The starting design is a 67-residue minibinder that lays two helices against a DUF4358 domain-containing protein from Eubacteriales.

The target sequence, which may be one domain of that protein, is: MKKYIIGLSAALLLFSGCSNNKVELDPSTAVEKMSEEITFTDQFAPLDSENANRVYGVDADLVEDSTAMVGSGATAESIAMFKAVDAKSAQDIEKQLEVFIDGYIEGYSDYKPEEVPKLESAIIERKDVYVVLCISADNDAAKKVVSDTLNG

The starting binder is: SKDYALAAFLNRLLIILKLLKEMARAKGSGESIQARLRFLDEHERDLRRAKARAMRRIARRKRLGLD

Backbone model:
């Protein structure tokens, strides 16, 4: 009788579904999809990587690919994704986006102070090599969409 | 200074708005495109007025020796 089974198989399952959420994302596809799910009130236009990096003050040397959809400036609303060249570069991009938000808070405080709450609750979320920035009309709802996108 | 920072911020918004206008023109010349361009032109005027106010404050402070 060769029907001894095999508690060993159960032990090997421990790592097969473990929370390794390394997703491969295309920034333009991800931003377009998120822009359909998140509440925005402005008119948007897409920016390619060169323009996205420049507008958000992100060092292009850190970026493998990126996309943004930006509003008119009548609102502070926008959404962007940056794919960094490595995980350290993603951390640096995250810091550069924090500087961008601080600058926008200062600017909109003078220009259109009603936009400042959106900026104070803005989303900057990093996962692996990806960083998302989102400023929307409902950032609490948007947070779930951004997190779901990054975690796959 | 705060007014220099505000002027730089408004210049960034004007650069973005220039990009949006070029993209709209590239899509054609129909009535919906023209309506979008009129909206962007009105908003550009707003941004330029805000920048002009900041620049006048900078100039006034310099004349008064407050820098």
């Amino acid at each position: 009788m060769k029907k001894y089974i095999i508690g060993l198989s159960a032990a090997l399952l421990l790592f097969s579904g473990c929370s390794n959420n390394k997703v491969e994302l295309d920034p333009s596809t991800a931003v377009e999809k998120m822009s359909e799910e998140i509440t925005f009130t402005d008119q948007f236009a897409p920016l390619d990587s060169e323009n996205a990096n420049r507008v958000y003050g992100v060092d292009a040397d850190l970026v493998e690919d990126s996309t943004a959809m930006v509003g008119s400036g009548a609102t502070a609303e926008s959404i962007a994704m940056f794919k960094a060249v490595d995980a350290k570069s993603a951390q640096d991009i995250e810091k550069q986006l924090e500087v961008f938000i601080d600058g926008y808070i200062e600017g909109y405080s003078d220009y259109k102070p009603e936009e400042v709450p959106k900026l104070e609750s803005a989303i900057i979320e990093r996962k692996d090599v990806y960083v998302v920035l989102c400023i929307s009309a409902d950032n609490d709802a948007a947070k779930k969409v951004v997190s779901d996108t990054l975690n796959g | 200074s705060k007014d220099y920072a505000l002027a730089a911020f408004l210049n960034r918004l004007l650069i973005i708005l220039k990009l949006l206008k070029e993209m709209a023109r590239a899509k054609g010349s129909g009535e919906s495109i023209q309506a979008r361009l009129r909206f962007l032109d009105e908003h550009e005027r707003d941004l330029r007025r805000a920048k002009a106010r900041a620049m006048r404050r900078i100039a006034r402070r310099k004349r008064l020796g407050l820098d």

On the binder's first helix, F9 sits among target Y104, G107, Y108 and Y111, while I16, L19, L20 and M23 extend the interface toward target V55, N51 and P46. On the second, H43 lies against the target loop from S72 to A74, and R36 hydrogen bonds to target Q43. Binder L10, L13, L47 and A50 gather around target Y111. All structures and effects described here are computed predictions, and real binding may differ.

Each round alters the incumbent, the best design so far. The first replacement, K2G, removes a lysine that grazes target E106 and D110. Its predicted effect on binding is neutral, and the starting design stays. The glycine remains near E106, and binder R57 gains a salt bridge to target D110. The lysine side chain apparently contributes little.

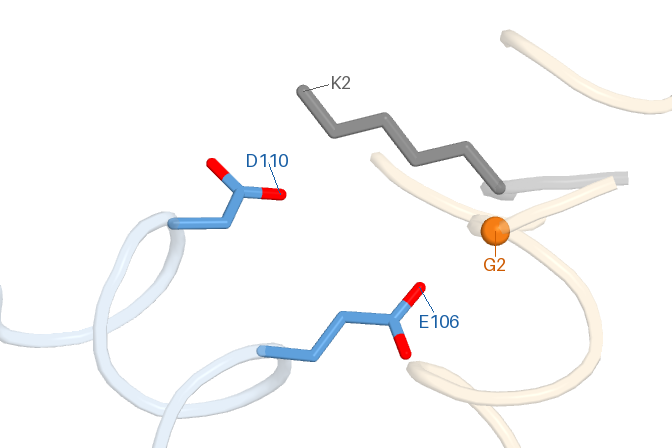
K2G beside target E106 and D110, with the old side chain in gray, the new residue in orange and the target in blue. These views use one predicted model apiece and draw its polar contacts as dashes; a bond that most other predictions lack is treated as absent in the text.

The next round pairs L6F with D46E, where the leucine rests on target D110 and the aspartate brushes Y111. The variant is expected to be about as able to bind, and is not kept. F6 spreads over target G107, D110 and Y111, while E46 meets Y111 and forms a salt bridge with target K112. Added contacts evidently need not improve a design.

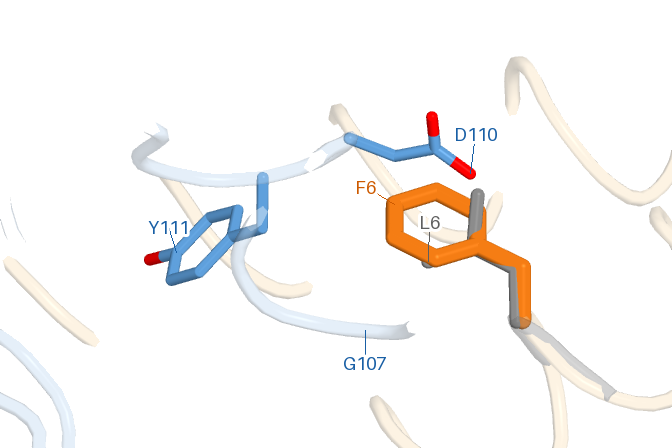
L6F with target G107, D110 and Y111.

L47K replaces a second-helix leucine that lies against target Y111. Predicted binding trails that of the incumbent by a wide margin. The binder can no longer be placed reliably, probably because a charge is costly to bury in the nonpolar cluster around the tyrosine ring.

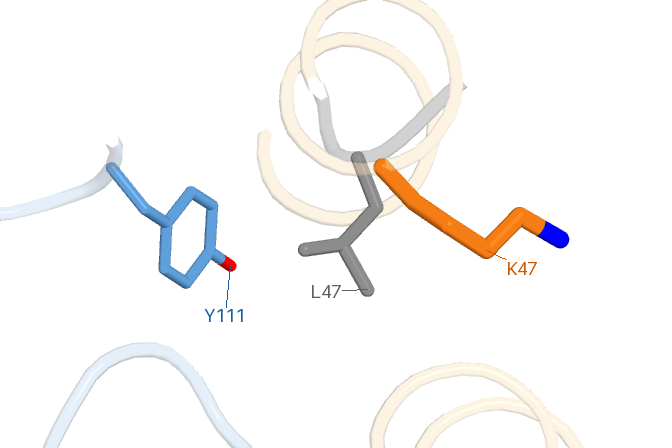
L47K next to target Y111.

K2R and L13Y change the lysine near target E106 and D110 and a leucine touching Y111. With both, the modelled hold on the target loosens. R2 only skims E106, whereas Y13 leaves Y111 for target S72, G73 and Y104, and binder L17 and L40 settle against S72. The larger ring may not fit the leucine's space, although it is not tested alone.

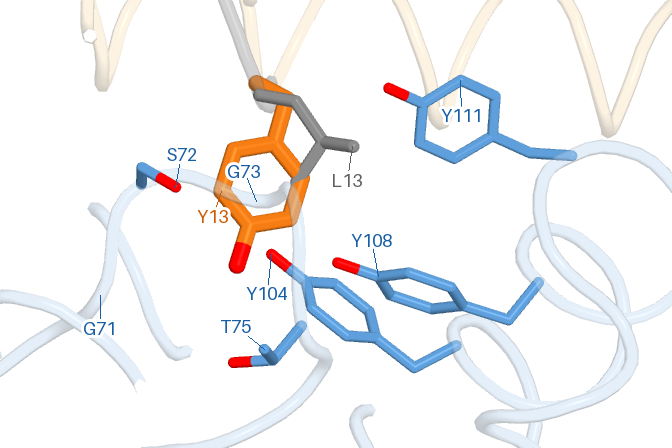
L13Y among target S72, G73, Y104, Y108 and Y111.

L10S and I16R replace first-helix residues that contact target Y111 and the V55 and V70 pair, respectively. The expected effect on affinity is detrimental. S10 has no lasting partner, and binder A50 also loses Y111, while R16 keeps V70 and hydrogen bonds to target Y104. One new polar bond seemingly does not repay the nonpolar contact lost.

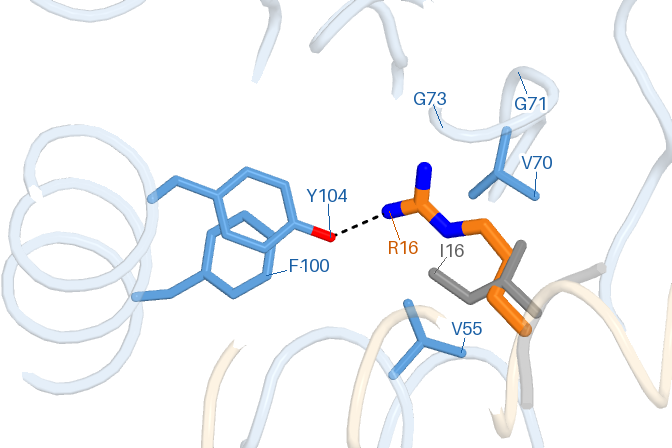
I16R with target V55, V70, F100 and Y104.

F9Y adds a hydroxyl to the ring lodged among target Y104, G107, Y108 and Y111, and R36K shortens the residue bonded to target Q43. The computed effect on binding is strongly negative. No dependable arrangement of the complex emerges, so contacts cannot show whether the hydroxyl, the loss of arginine or both are responsible.

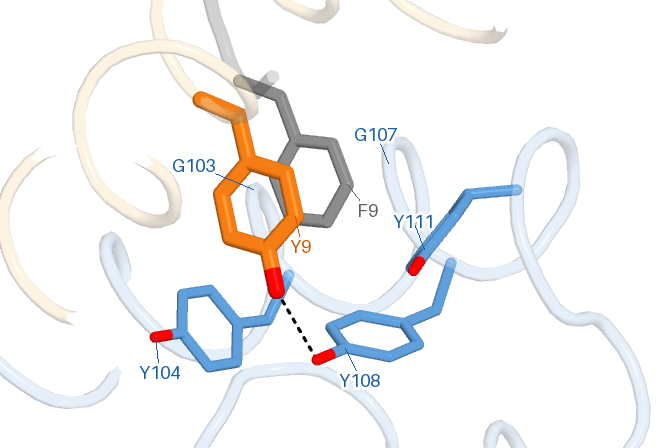
F9Y among target Y104, G107, Y108 and Y111.

K2M, at the edge of the site, accompanies H43F, which replaces a histidine that touches target G73 and Y111 and hydrogen bonds to the backbone of S72 and A74. The pair is predicted to leave the binder far less able to bind. Its position becomes uncertain. Since position 2 tolerates glycine, a plausible cause is a phenyl ring too bulky to lie so close to the loop backbone.

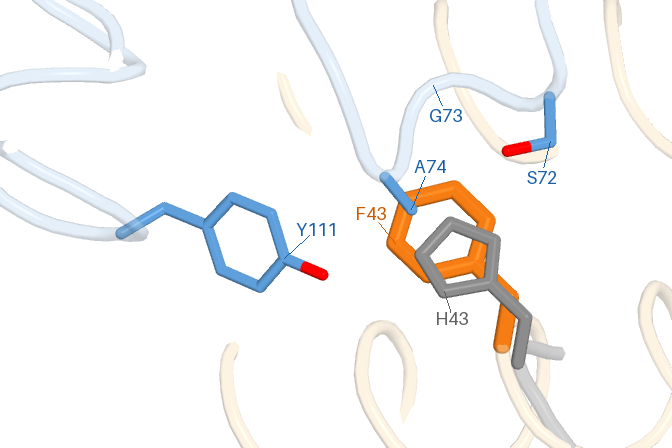
H43F beside target S72, G73, A74 and Y111.

M23Q replaces a first-helix methionine resting on target P46. Modelled binding surpasses that of the starting design, and the variant becomes the incumbent. Q23 hydrogen bonds to the backbone of P46, suggesting that an amide suits this spot better than a thioether. Elsewhere, binder D46 bonds to target Y111 and binder R57 pairs with target D110, although binder D3 approaches that same negative charge and binder L20 leaves target A45.

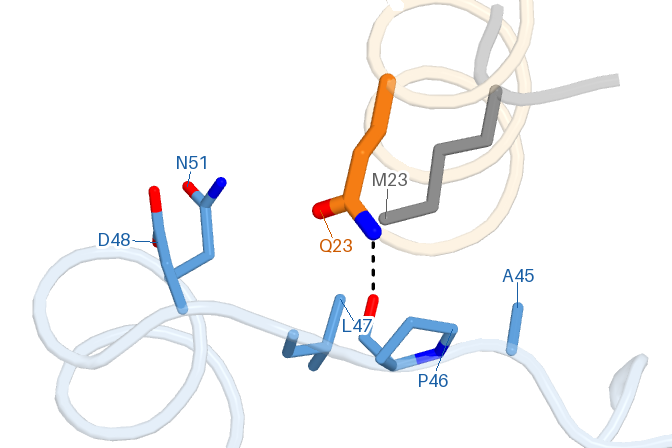
M23Q with target A45, P46, L47 and N51.

F9R and L13Y together replace the phenylalanine among the target's tyrosines and the leucine beside Y111. The predicted hold loosens sharply, and no trustworthy placement remains. Burying arginine in an aromatic pocket is probably unfavorable, but L13Y, already part of one weaker variant, may share the blame.

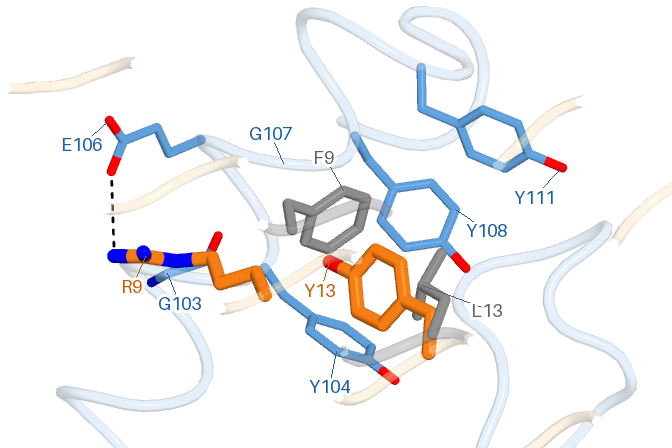
F9R and L13Y near target Y104, G107, Y108 and Y111.

L13M and L17Q alter one leucine in contact with target Y111 and another that just reaches S72. The expected effect on affinity is detrimental. M13 shifts to target G73, Q17 bonds to the S72 backbone, and the salt bridge from binder R57 to target D110 disappears. Like tyrosine, methionine at position 13 gives up Y111, which may explain part of the loss.

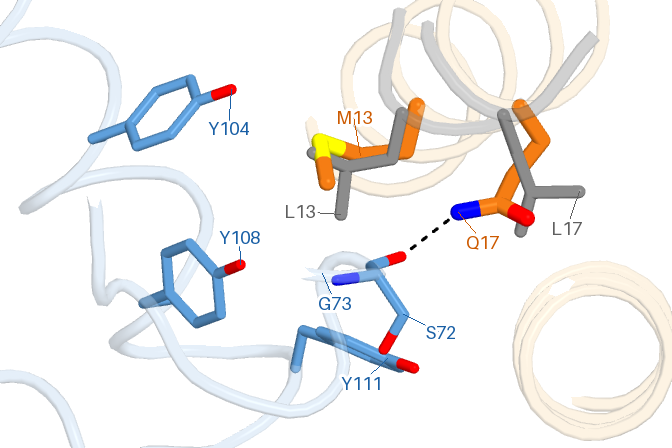
L13M and L17Q with target S72, G73, Y104 and Y111.

H43V replaces the histidine that, in the incumbent, touches target S72 and A74 without its earlier hydrogen bonds. The predicted effect on binding is positive, and V43 is carried forward with Q23. Valine keeps both loop contacts, and binder D46 settles against target Y111 as binder F9 loses touch with it. A compact nonpolar residue seems to suit the loop better than either ring tried here.

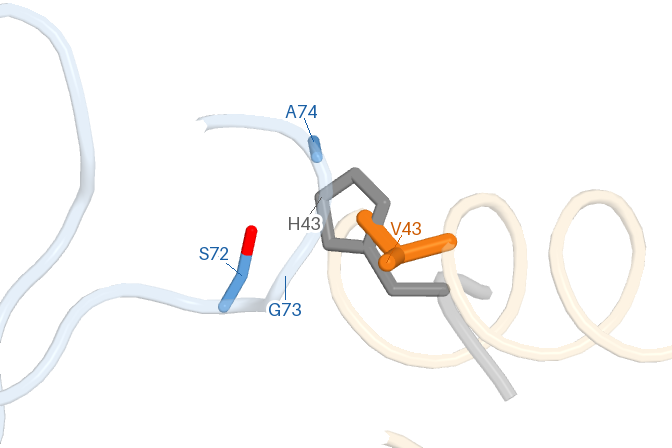
H43V against target S72, G73 and A74.

F9L replaces the ring lying on target Y104, G107 and Y108, and D46Y replaces an aspartate that now bonds to target Y111 and K112. The variant is expected to be much less able to bind. L9 retains the ring's partners and adds Y111, while Y46 touches Y111 and K112 without the hydrogen bond or salt bridge. Lost aromatic character, lost polar bonds or both could account for the decline.

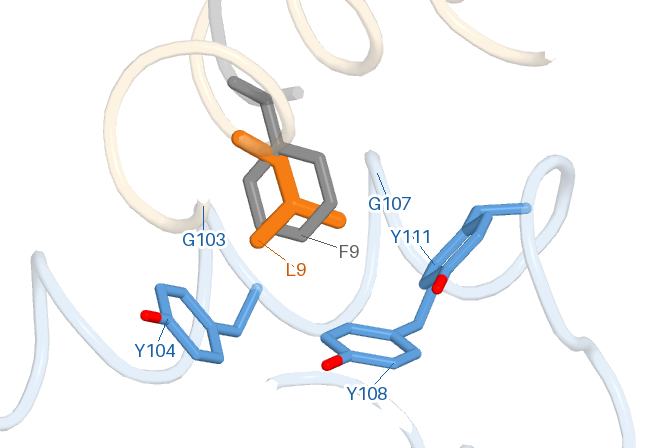
F9L among target Y104, G107, Y108 and Y111.

F9G removes that same ring entirely, while R36K again alters the partner of target Q43. Computed binding falls far behind that of the incumbent. The complex is too uncertain for its contacts to be read, and this round cannot separate the two replacements.

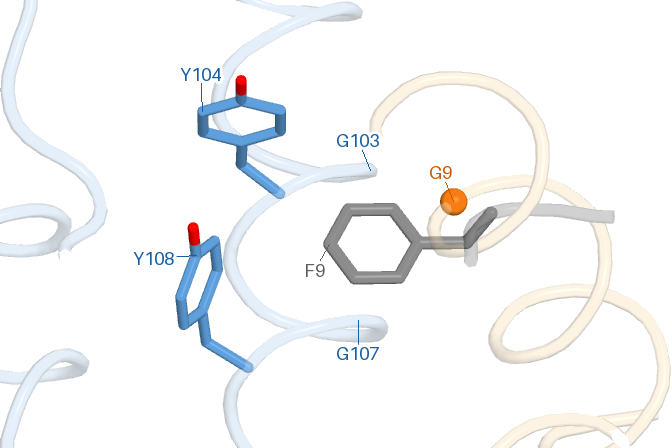
F9G, from the variant with R36K, beside target G103, Y104, G107 and Y108.

F9G is then made alone, withdrawing the ring from target Y104, G107 and Y108 with binder R36 intact. The modelled hold again loosens greatly. G9 merely grazes target G103, binder L6 slides from target D110 to E106, and binder L10 from target Y111 to G107. Losing the phenylalanine is thus sufficient for a large decline, presumably because it anchors the first helix.

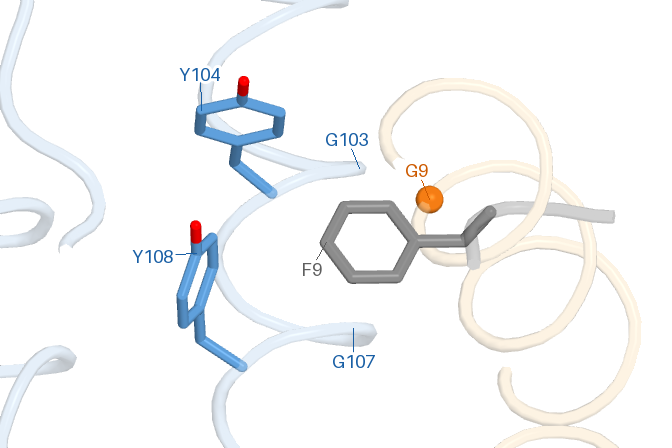
F9G alone, with target G103, Y104, G107 and Y108.

I16Y and L17Q replace the isoleucine on target V55 and the leucine at the fringe of S72. For predicted affinity, the pair is detrimental. Y16 keeps V55 and bonds to target Y104, and Q17 bonds to the S72 backbone, but binder L6 loses target G107 and binder R57 its salt bridge. The new bonds may come at the price of a poorer fit elsewhere.

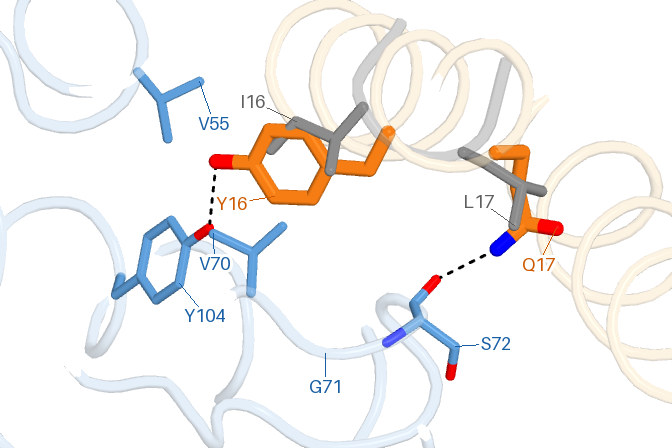
I16Y and L17Q with target V55, V70, S72 and Y104.

R12L replaces a first-helix arginine with no persistent target contact, and L47V trims the leucine against target Y111. The computed effect on binding is positive, and both join the incumbent. L12 lightly meets target V55, F100 and Y104, V47 keeps Y111, and binder F9 regains it. Leucine plausibly suits that nonpolar patch, and valine, unlike lysine, keeps position 47 hydrophobic, but neither can be credited separately.

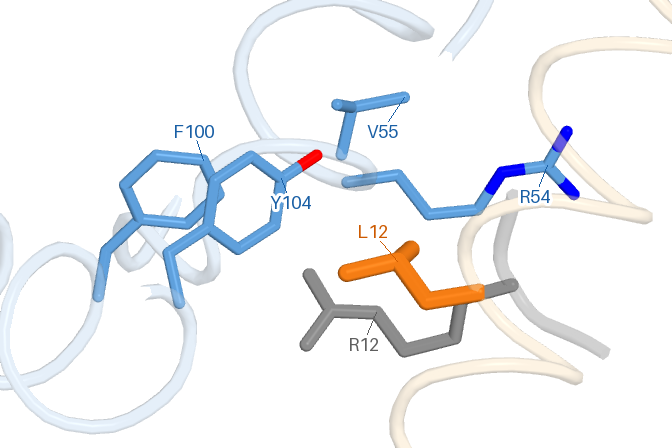
R12L near target R54, V55, F100 and Y104.

L6I and I15F change a leucine on target G107 and D110 and an isoleucine that scarcely reaches R54. They are predicted to leave the binder better able to bind, and both are retained. I6 keeps only D110, while F15 lies against target R54 and V55. The ring's broader cover of these side chains is a likely source of the gain, though no variant isolates it.

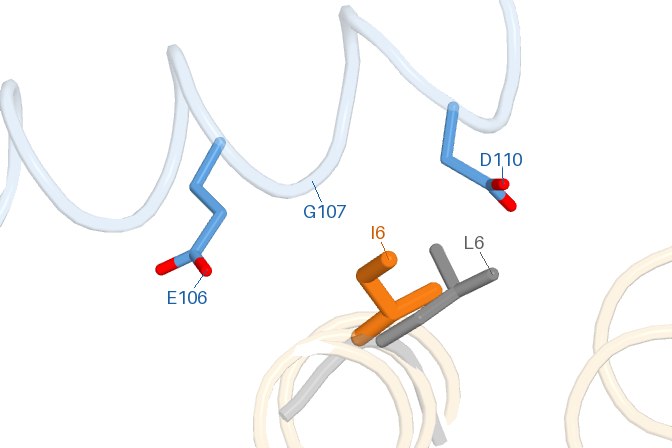
L6I beside target E106, G107 and D110.

I6V and L10A shrink the residues touching target D110 and Y111, respectively. The predicted hold is essentially unchanged, so the incumbent stands. V6 keeps D110, A10 makes no stable contact, and binder D46 loses its bonds to target Y111 and K112. New contacts, from binder A5 to target E106 and from binder L13 and V43 to target G73, may compensate.

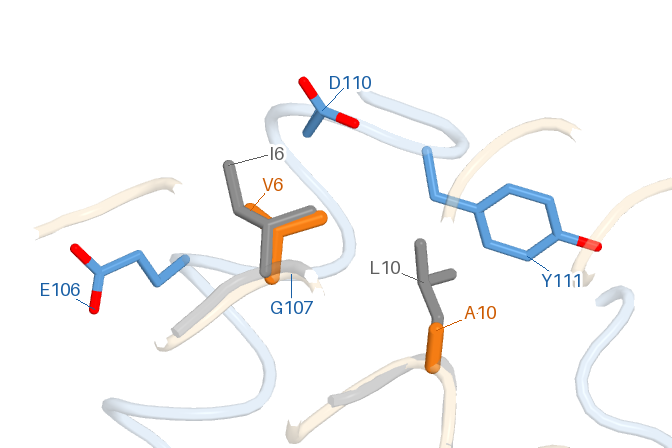
I6V and L10A with target E106, G107, D110 and Y111.

The best design overall carries L6I, R12L, I15F, M23Q, H43V and L47V. Its interface is modelled with confidence, and it is predicted to bind far better than the start.

Its sequence is: SKDYAIAAFLNLLLFILKLLKEQARAKGSGESIQARLRFLDEVERDVRRAKARAMRRIARRKRLGLD

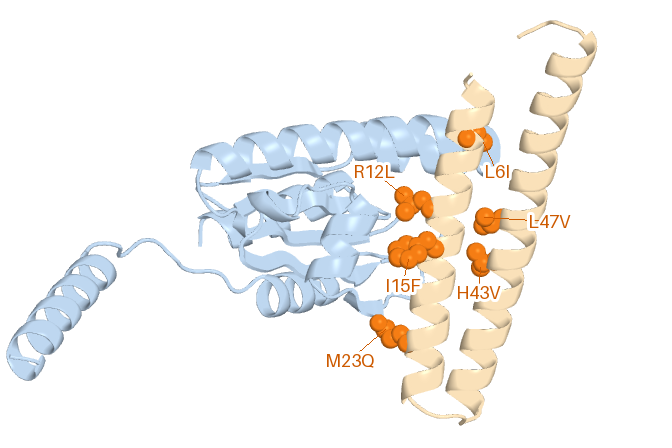
The whole final complex, with the target in pale blue, the binder in pale orange and side chains that differ from the start as orange spheres.

The predictions favor a binder built around the target's tyrosine-rich helix. Phenylalanine at binder position 9 is the clearest requirement, since every variant lacking it fares far worse. Around target Y111 they favor leucine at binder position 13 and an aliphatic residue at 47, whereas positions 2 and 6 are more forgiving and position 10 accepts alanine in the one combination tried. The target loop at S72 and A74 is best met by a compact valine at 43, the patch around target V55 by nonpolar residues at 12, 15 and 16, and the backbone of target P46 by glutamine at 23. Binder R36, D46 and R57 add polar links to target Q43, K112 and D110, respectively, though their individual worth is untested.

The predictions argue against a charge at binder position 47 and, less directly because the replacements come in pairs, against phenylalanine at 43, large polar residues at 16, glutamine at 17, and side chains at 13 that turn away from target Y111. Extra hydrogen bonds appear to help only where the nonpolar core of the interface stays in place.